# Refining a minibinder against a Micrococcales monooxygenase

The binder covers a surface made mostly of one long loop, flanked by a helix and a strand, on an antibiotic biosynthesis monooxygenase from Micrococcales. The binder itself is a three-helix protein of 63 residues.

Target sequence: MSVTAIATLTFKPECLEEAQEAVGRTLKFTRTFDGCLGVDVLIDRVDETRWLLVESWESAEHNAAYLSYRSSQGVKSELAPFLAGPPSVAKYDLSHV

Starting binder: GESYEARFERAARRVQDWLLANPDADLDELRRYAKRAVKEELGVDPRAEALAVQRIINLLNAV

Computed backbone of the complex, before any changes:
């Protein structure tokens, strides 16, 4: 079953240009990882510091393998210095409604 | 009363701040600090503590 992971990111407003570049580099890798079906980047129309990353994964196991790979490399997120606080992540099953 | 979600977010904030202040830390040091932050902020049993620690680490690596 495919799974969608939605990450909510809030960036420091003074860091938006740098954040955009770092997100681009990070997602270039994510989008090629085994089982990633794609990532949509949504930016809030009112508050440009608030972004959603909508990640589609082939299965929960593929998403888990990606997270395991990331943690095996250490916690070296390029985004962390630009965030106003920690991300939040929620996971969803795709519905046919 | 403060919600579980508010306490979890505070623990995650502490871990993120610590990681930024300790750029040379390895994963074991990060897990040790995260376990302390979770214990202090959440006060849950050891199984729930371990799950919260892993969730924080995953959040810090999320994209």
């Amino acid at each position: 079953m495919s799974v969608t992971a939605i990450a909510t990111l809030t960036f420091k407003p003074e860091c938006l240009e740098e954040a955009q570049e770092a997100v681009g580099r990070t997602l270039k890798f994510t989008r090629t990882f085994d089982g990633c079906l794609g990532v949509d980047v949504l930016i809030d129309r009112v508050d440009e510091t608030r972004w959603l990353l909508v990640e589609s994964w082939e299965s929960a196991e593929h998403n888990a393998a990606y997270l395991s790979y990331r943690s095996s490399q250490g916690v070296k997120s390029e985004l962390a210095p630009f965030l106003a606080g920690p991300p939040s992540v929620a996971k969803y099953d795709l519905s046919h409604v | 009363g403060e919600s579980y979600e508010a306490r979890f977010e505070r623990a995650a904030r502490r871990v993120q701040d610590w990681l930024l202040a300790n750029p040379d830390a390895d994963l074991d040091e990060l897990r040790r600090y995260a376990k302390r932050a979770v214990k202090e902020e959440l006060g849950v049993d050891p199984r729930a503590e371990a799950l919260a620690v892993q969730r924080i680490i995953n959040l810090l690596n999320a994209v």

The structures and binding effects described here are plausible, but all are computed rather than measured. Replacements are always in the binder, and each variant is compared with the parent sequence, meaning the best design so far.

## 1. Position 12

Does p.Ala12Leu bind at least as well as the parent sequence?

No, it is predicted to fall short. Ala12, on the binder's first helix, rests against target Pro86. With leucine there, no reliable bound arrangement emerges, so contacts cannot explain the loss. Alanine stays.

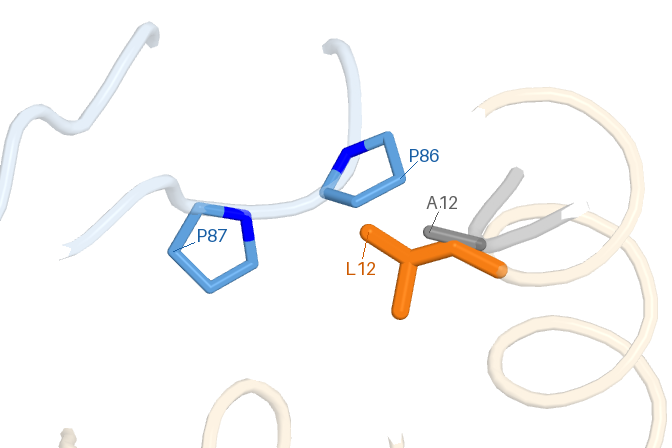
The p.Ala12Leu site, with the old side chain gray, the new one orange, and target Pro86 and Pro87 blue. Throughout, dashed lines are the polar contacts of just the one model drawn; the description keeps to bonds found in a majority of the models.

## 2. Position 61

With p.Asn61Ala, is binding tightened or loosened?

Tightened, by the look of the prediction. On the binder's third helix, Asn61 lies against target Arg70 and Val75. Alanine gives up that packing but keeps the backbone hydrogen bond to Arg70, suggesting that the amide side chain is dispensable. The replacement is carried forward.

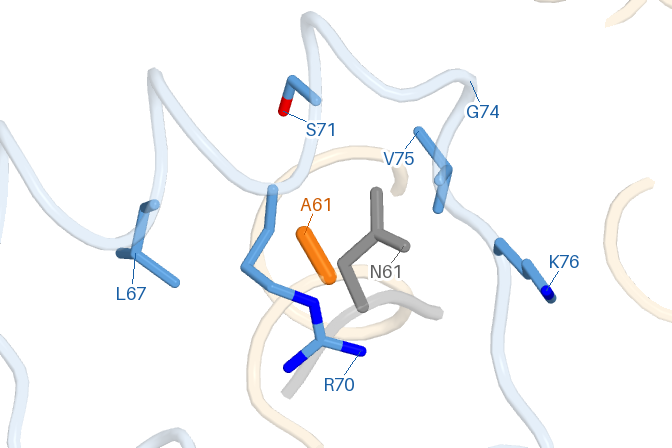
The p.Asn61Ala site with nearby target residues, including Arg70, Ser71 and Val75.

## 3. Position 16

Is the binder worse after p.Gln16Phe?

No, it is predicted to bind far better. In the parent's first helix, Gln16 contacts only target Pro86, whereas phenylalanine reaches Ala80, Leu83 and Gly85 too. The ring probably buries this nonpolar patch better than a polar amide can. Binder Ala61 also gains contact with target Ser71. This variant becomes the parent.

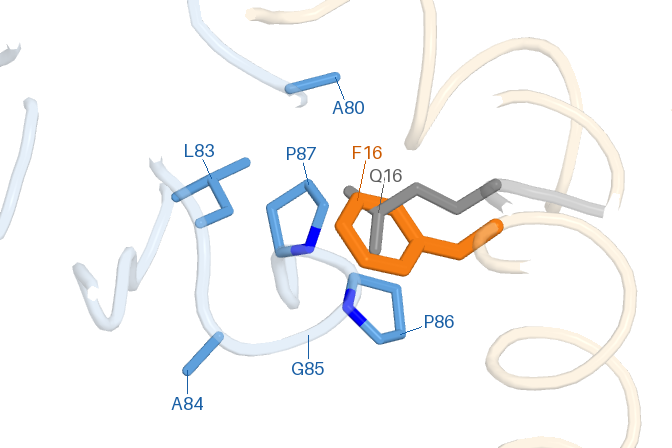
The p.Gln16Phe site among target residues including Ala80, Leu83, Gly85 and Pro86.

## 4. Position 16

Does p.Phe16Ser make the binder bind better?

No, predicted binding is far worse. The serine variant has no dependable placement on the target, plausibly because a small polar group cannot cover the patch beneath the ring. Phe16 stays.

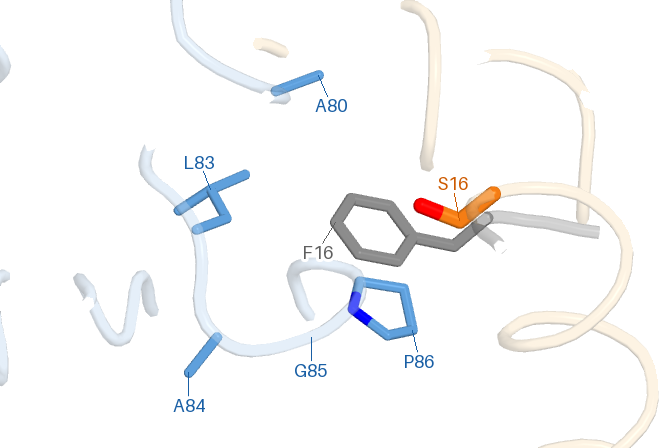
The p.Phe16Ser site beside target Ala80 and Leu83 through Pro86.

## 5. Positions 13, 16 and 20

Would p.Arg13Lys/p.Phe16Ile/p.Leu20Thr compromise the binder's hold?

Yes, the modelled hold is much weaker. Along the first helix, lysine loses arginine's hydrogen bond to the backbone of target Ala84. Isoleucine retains target Ala80 and Pro86 but misses Leu83 and Gly85, while threonine touches target Pro81 instead of Ala80. Contacts elsewhere shift too. Losing the ring may matter, but no single replacement can be blamed. The parent stands.

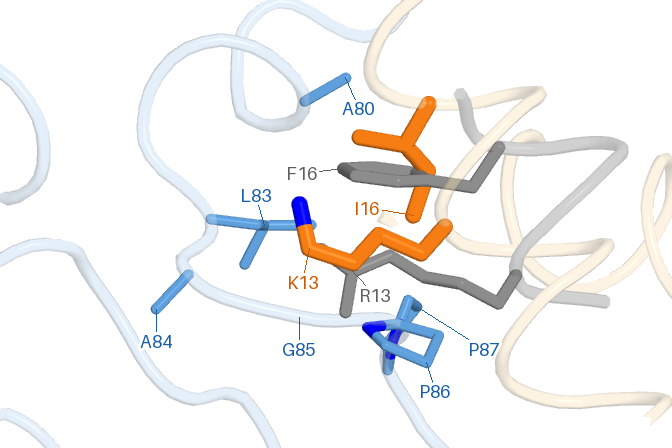
The p.Arg13Lys/p.Phe16Ile sites with target Ala80 and Leu83 through Pro87.

## 6. Position 13

Does p.Arg13Trp outperform the parent sequence?

No, they are predicted to perform alike. Tryptophan gives up the hydrogen bond to target Ala84 and lies across Ala84, Gly85 and Pro86. Broader packing may offset the lost bond. Arg13 remains in the parent.

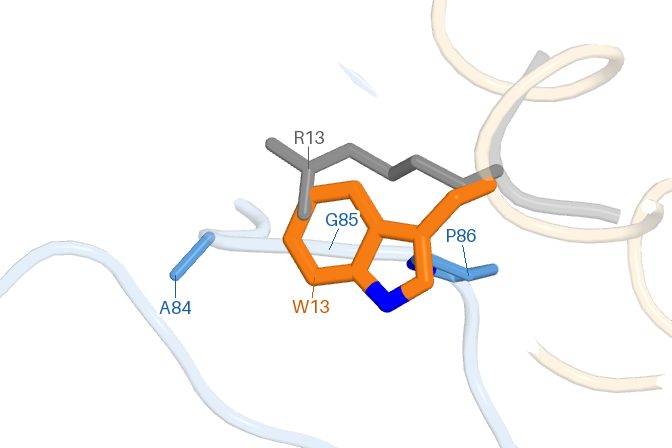
The p.Arg13Trp site with target Ala84, Gly85 and Pro86.

## 7. Position 12

With the current parent setting the bar, does p.Ala12Leu reach it?

Yes, predicted binding matches. Leucine touches target Pro86 just as alanine does, and is not adopted. The replacement that harms the starting design is tolerated alongside binder Phe16 and Ala61, so its effect evidently depends on context.

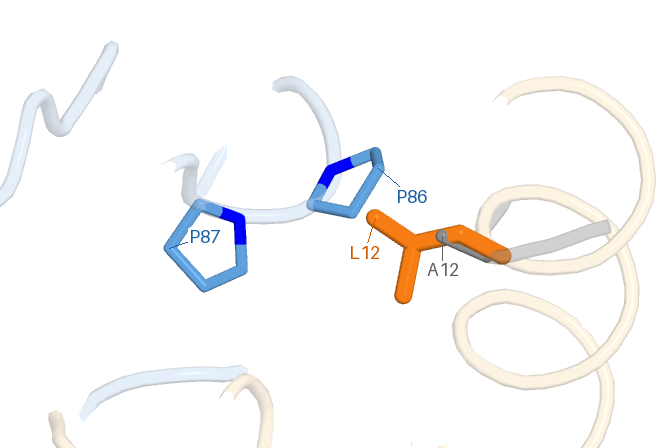
The p.Ala12Leu site beside target Pro86 and Pro87.

## 8. Position 23

Does p.Pro23Ser tighten or loosen binding?

Seemingly neither, as modelled. Pro23, in the loop after the binder's first helix, makes a backbone hydrogen bond to target Lys76. Serine has no lasting target contact, which suggests that the bond contributes little. The parent is unchanged.

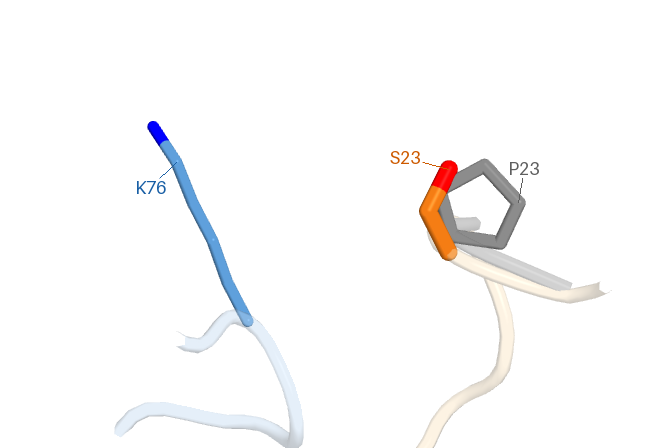
The p.Pro23Ser site with target Lys76.

## 9. Positions 12, 13 and 24

Does p.Ala12Leu/p.Arg13Trp/p.Asp24Gly leave a worse binder?

No, it is expected to bind better. Leucine keeps the contact with target Pro86, and tryptophan covers target Gly85 and Pro86 without arginine's hydrogen bond. In the binder's loop, glycine removes a salt bridge to target Lys76. Binder Val63 also gains packing against target Ala80.

The first two replacements are each neutral alone, and the third is untested alone, so the gain could come from glycine or from the combination. All three are carried forward.

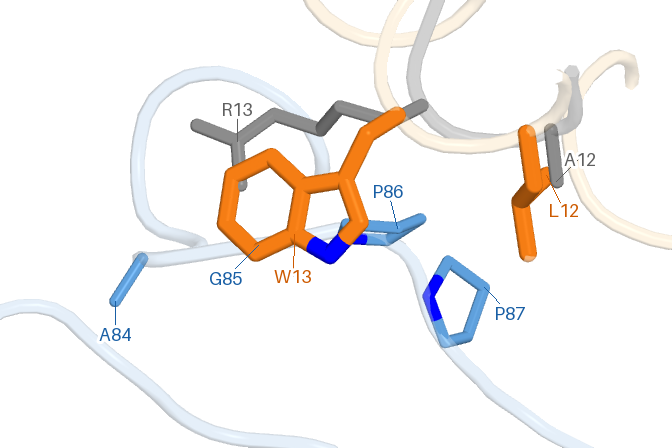
The p.Ala12Leu/p.Arg13Trp sites with target Ala84 through Pro87.

## 10. Position 61

Does p.Ala61Ile outperform the parent at binding?

No, it is predicted to underperform. Isoleucine keeps the contact with target Ser71 and adds packing and a backbone hydrogen bond to Arg70. However, binder Val63 loses its backbone bond to target Glu78 and its contacts with Ala80 and Leu83. The added bulk may displace the binder's tail. Ala61 stays.

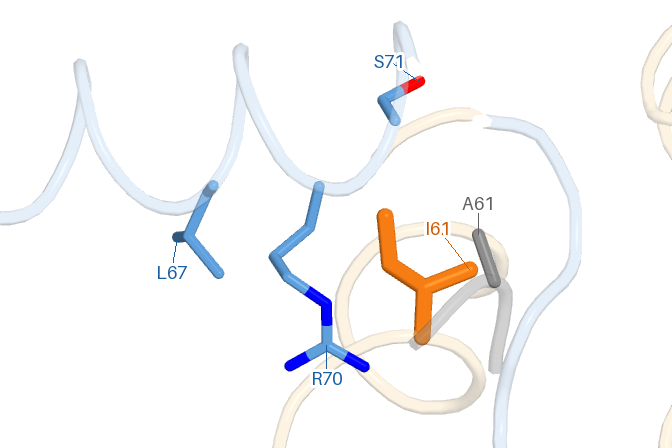
The p.Ala61Ile site with target Leu67, Arg70 and Ser71.

## 11. Position 17

Is p.Asp17Tyr at least as good as the parent sequence?

No, its computed binding falls short. Neither residue at this first-helix position touches the target consistently, so the contacts leave the result unexplained. Asp17 stays.

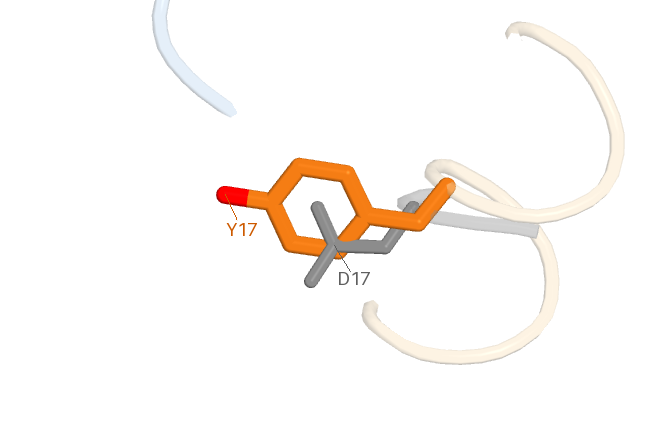
The p.Asp17Tyr site, with no target residue close enough to draw.

## 12. Position 63

With p.Val63Gly, does the hold tighten or loosen?

It loosens greatly in the prediction. Val63, the binder's last residue, forms backbone-to-backbone hydrogen bonds with target Ser77 through Ala80 and nestles against Ala80 and Leu83. Glycine only grazes the target, although binder Leu27 gains contact with target Gly74. Valine probably supplies both nonpolar surface and a backbone restrained enough to pair with the target. It is retained.

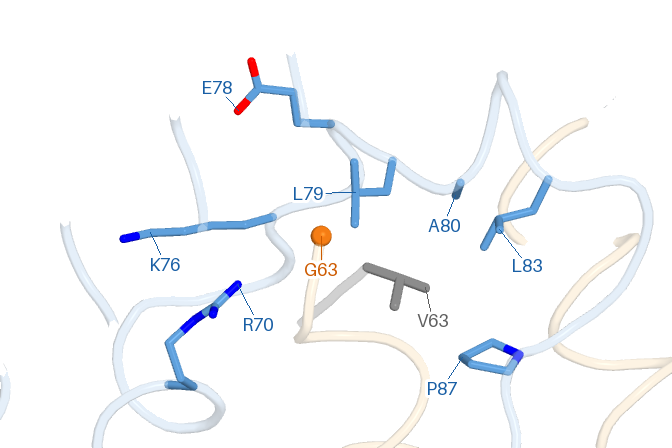
The p.Val63Gly site with target residues including Glu78, Leu79, Ala80 and Leu83.

## 13. Position 16

Is the binder worse after p.Phe16Ile?

Yes, it is predicted to bind worse. Isoleucine meets target Pro87 in place of the ring's whole patch. Binder neighbours pick up contacts, including Trp13 with target Leu83, but binder Ala61 and Val63 lose some. Being nonpolar seems insufficient here, and the ring's reach and shape probably matter. Phe16 stays.

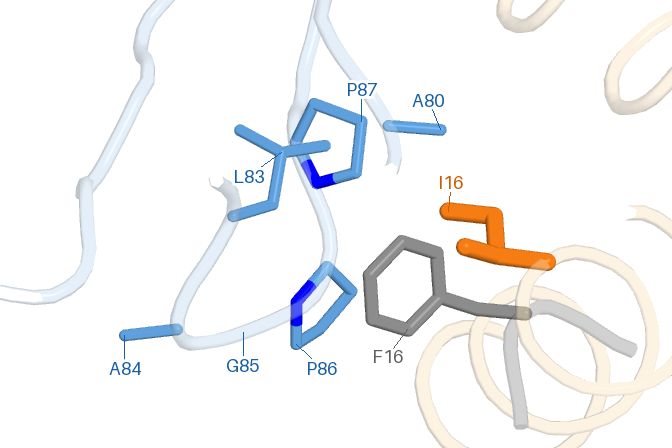
The p.Phe16Ile site with target Ala80 and Leu83 through Pro87.

## 14. Positions 12, 13 and 62

Does p.Leu12Ala/p.Trp13Arg/p.Ala62Ser improve binding?

No, modelled binding goes down. Alanine still touches target Pro86, and arginine regains its bond to target Ala84. In the binder's tail, serine loses Ala62's backbone bond to target Arg70. Binder Val63 bonds to Arg70 instead, losing its bond to target Glu78 and its packing against Ala80. The effects of the reversions and the serine cannot be separated. The parent stands.

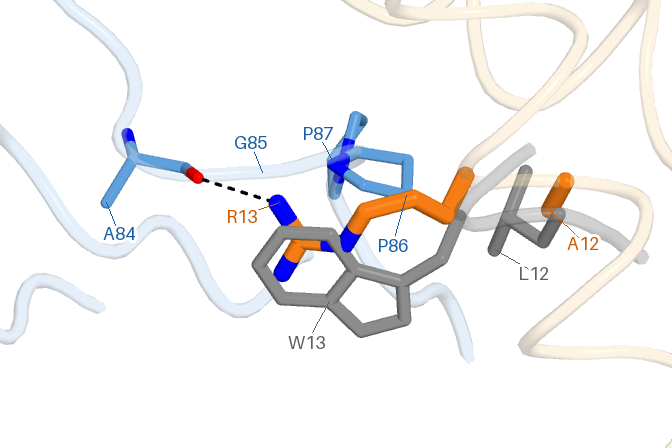
The p.Leu12Ala/p.Trp13Arg sites with target Ala84 through Pro87.

## 15. Positions 19, 26 and 63

Would p.Leu19Asn/p.Asp26Leu/p.Val63Phe likely compromise the hold?

Yes, a weaker hold is expected. On the first helix, asparagine trades leucine's glancing contacts for a hydrogen bond to the backbone of target Val75. Binder loop position 26 loses its faint contact with that valine. Phenylalanine reaches target Ala7, Leu9, Leu53, Leu79, Pro87 and Val89, but the backbone bonds to Glu78 and Ala80 disappear. The new packing may not repay that loss, though the other replacements could also be responsible. None is kept.

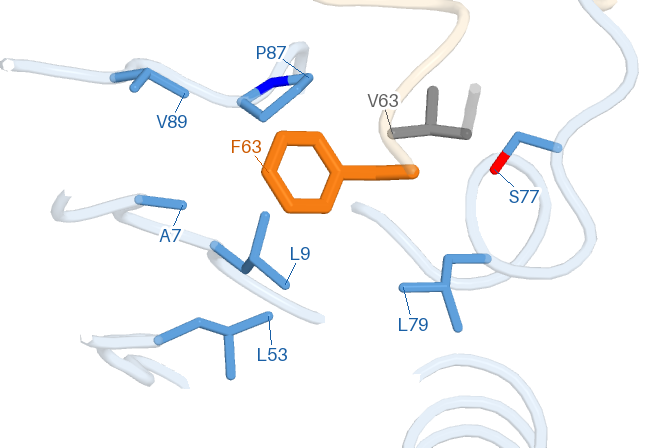
The p.Val63Phe site with target residues including Ala7, Leu9, Leu53 and Leu79.

## 16. Positions 25, 62 and 63

Does p.Ala25Val/p.Ala62Trp/p.Val63Asn outperform the parent sequence?

No, it is predicted to underperform by a wide margin. Binder loop position 25 only brushes target Val75 either way. Tryptophan keeps the backbone bond to target Arg70 and adds packing there and against Ala7, Leu9, Leu53 and Leu79. Asparagine touches target Ser77 and Leu79 but lacks valine's backbone pairing. That loss is a plausible cause, though it is not isolated here. The parent stands.

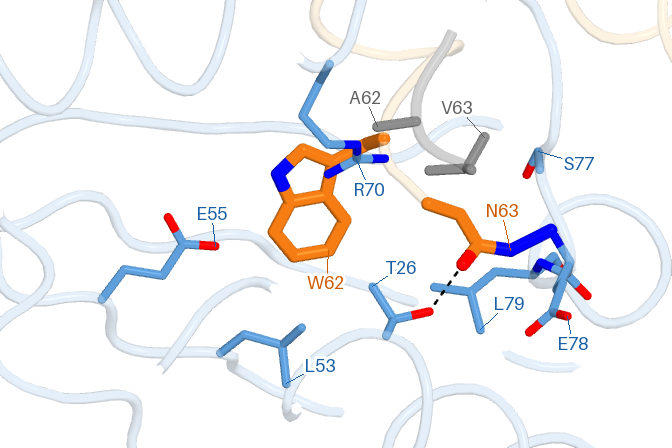
The p.Ala62Trp/p.Val63Asn sites, with the old binder laid onto the new pose, near target residues including Leu53, Arg70, Ser77 and Leu79.

## The best design

Variant 9 is the best overall, with predicted binding far better than the start's. It carries p.Ala12Leu/p.Arg13Trp/p.Gln16Phe/p.Asp24Gly/p.Asn61Ala.

Final binder: GESYEARFERALWRVFDWLLANPGADLDELRRYAKRAVKEELGVDPRAEALAVQRIINLLAAV

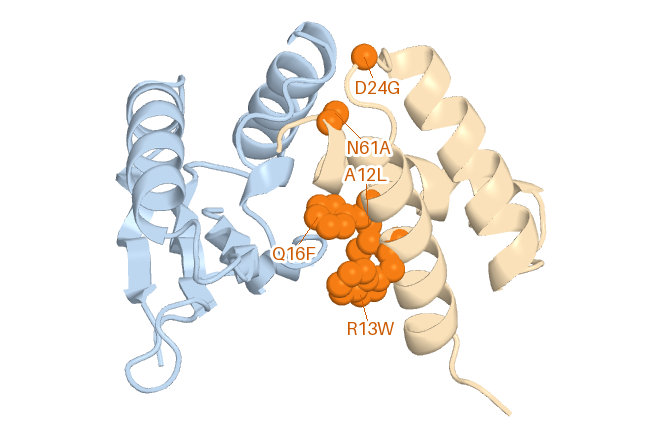
The final complex, with the target pale blue, the binder pale orange, and side chains that differ from the start as orange spheres.

## What this target wants

The predictions favor two main anchors. One is an aromatic ring at binder position 16, where phenylalanine covers target Ala80, Leu83, Gly85 and Pro86. The other is a compact, branched valine at position 63, whose backbone pairs with target Ser77 through Ala80.

Around these, they favor a small alanine at binder position 61 and, as a group, Leu12, Trp13 and Gly24. Binder Ala62 bonds through its backbone to target Arg70, while binder leucines 20, 30, 59 and 60 add nonpolar packing, though none of these is tested alone.

They disfavor polar residues or isoleucine at 16, tyrosine at 17, larger side chains at 61 and glycine at 63. Bulkier tails that gain packing while losing backbone bonds to the target are also predicted to bind worse.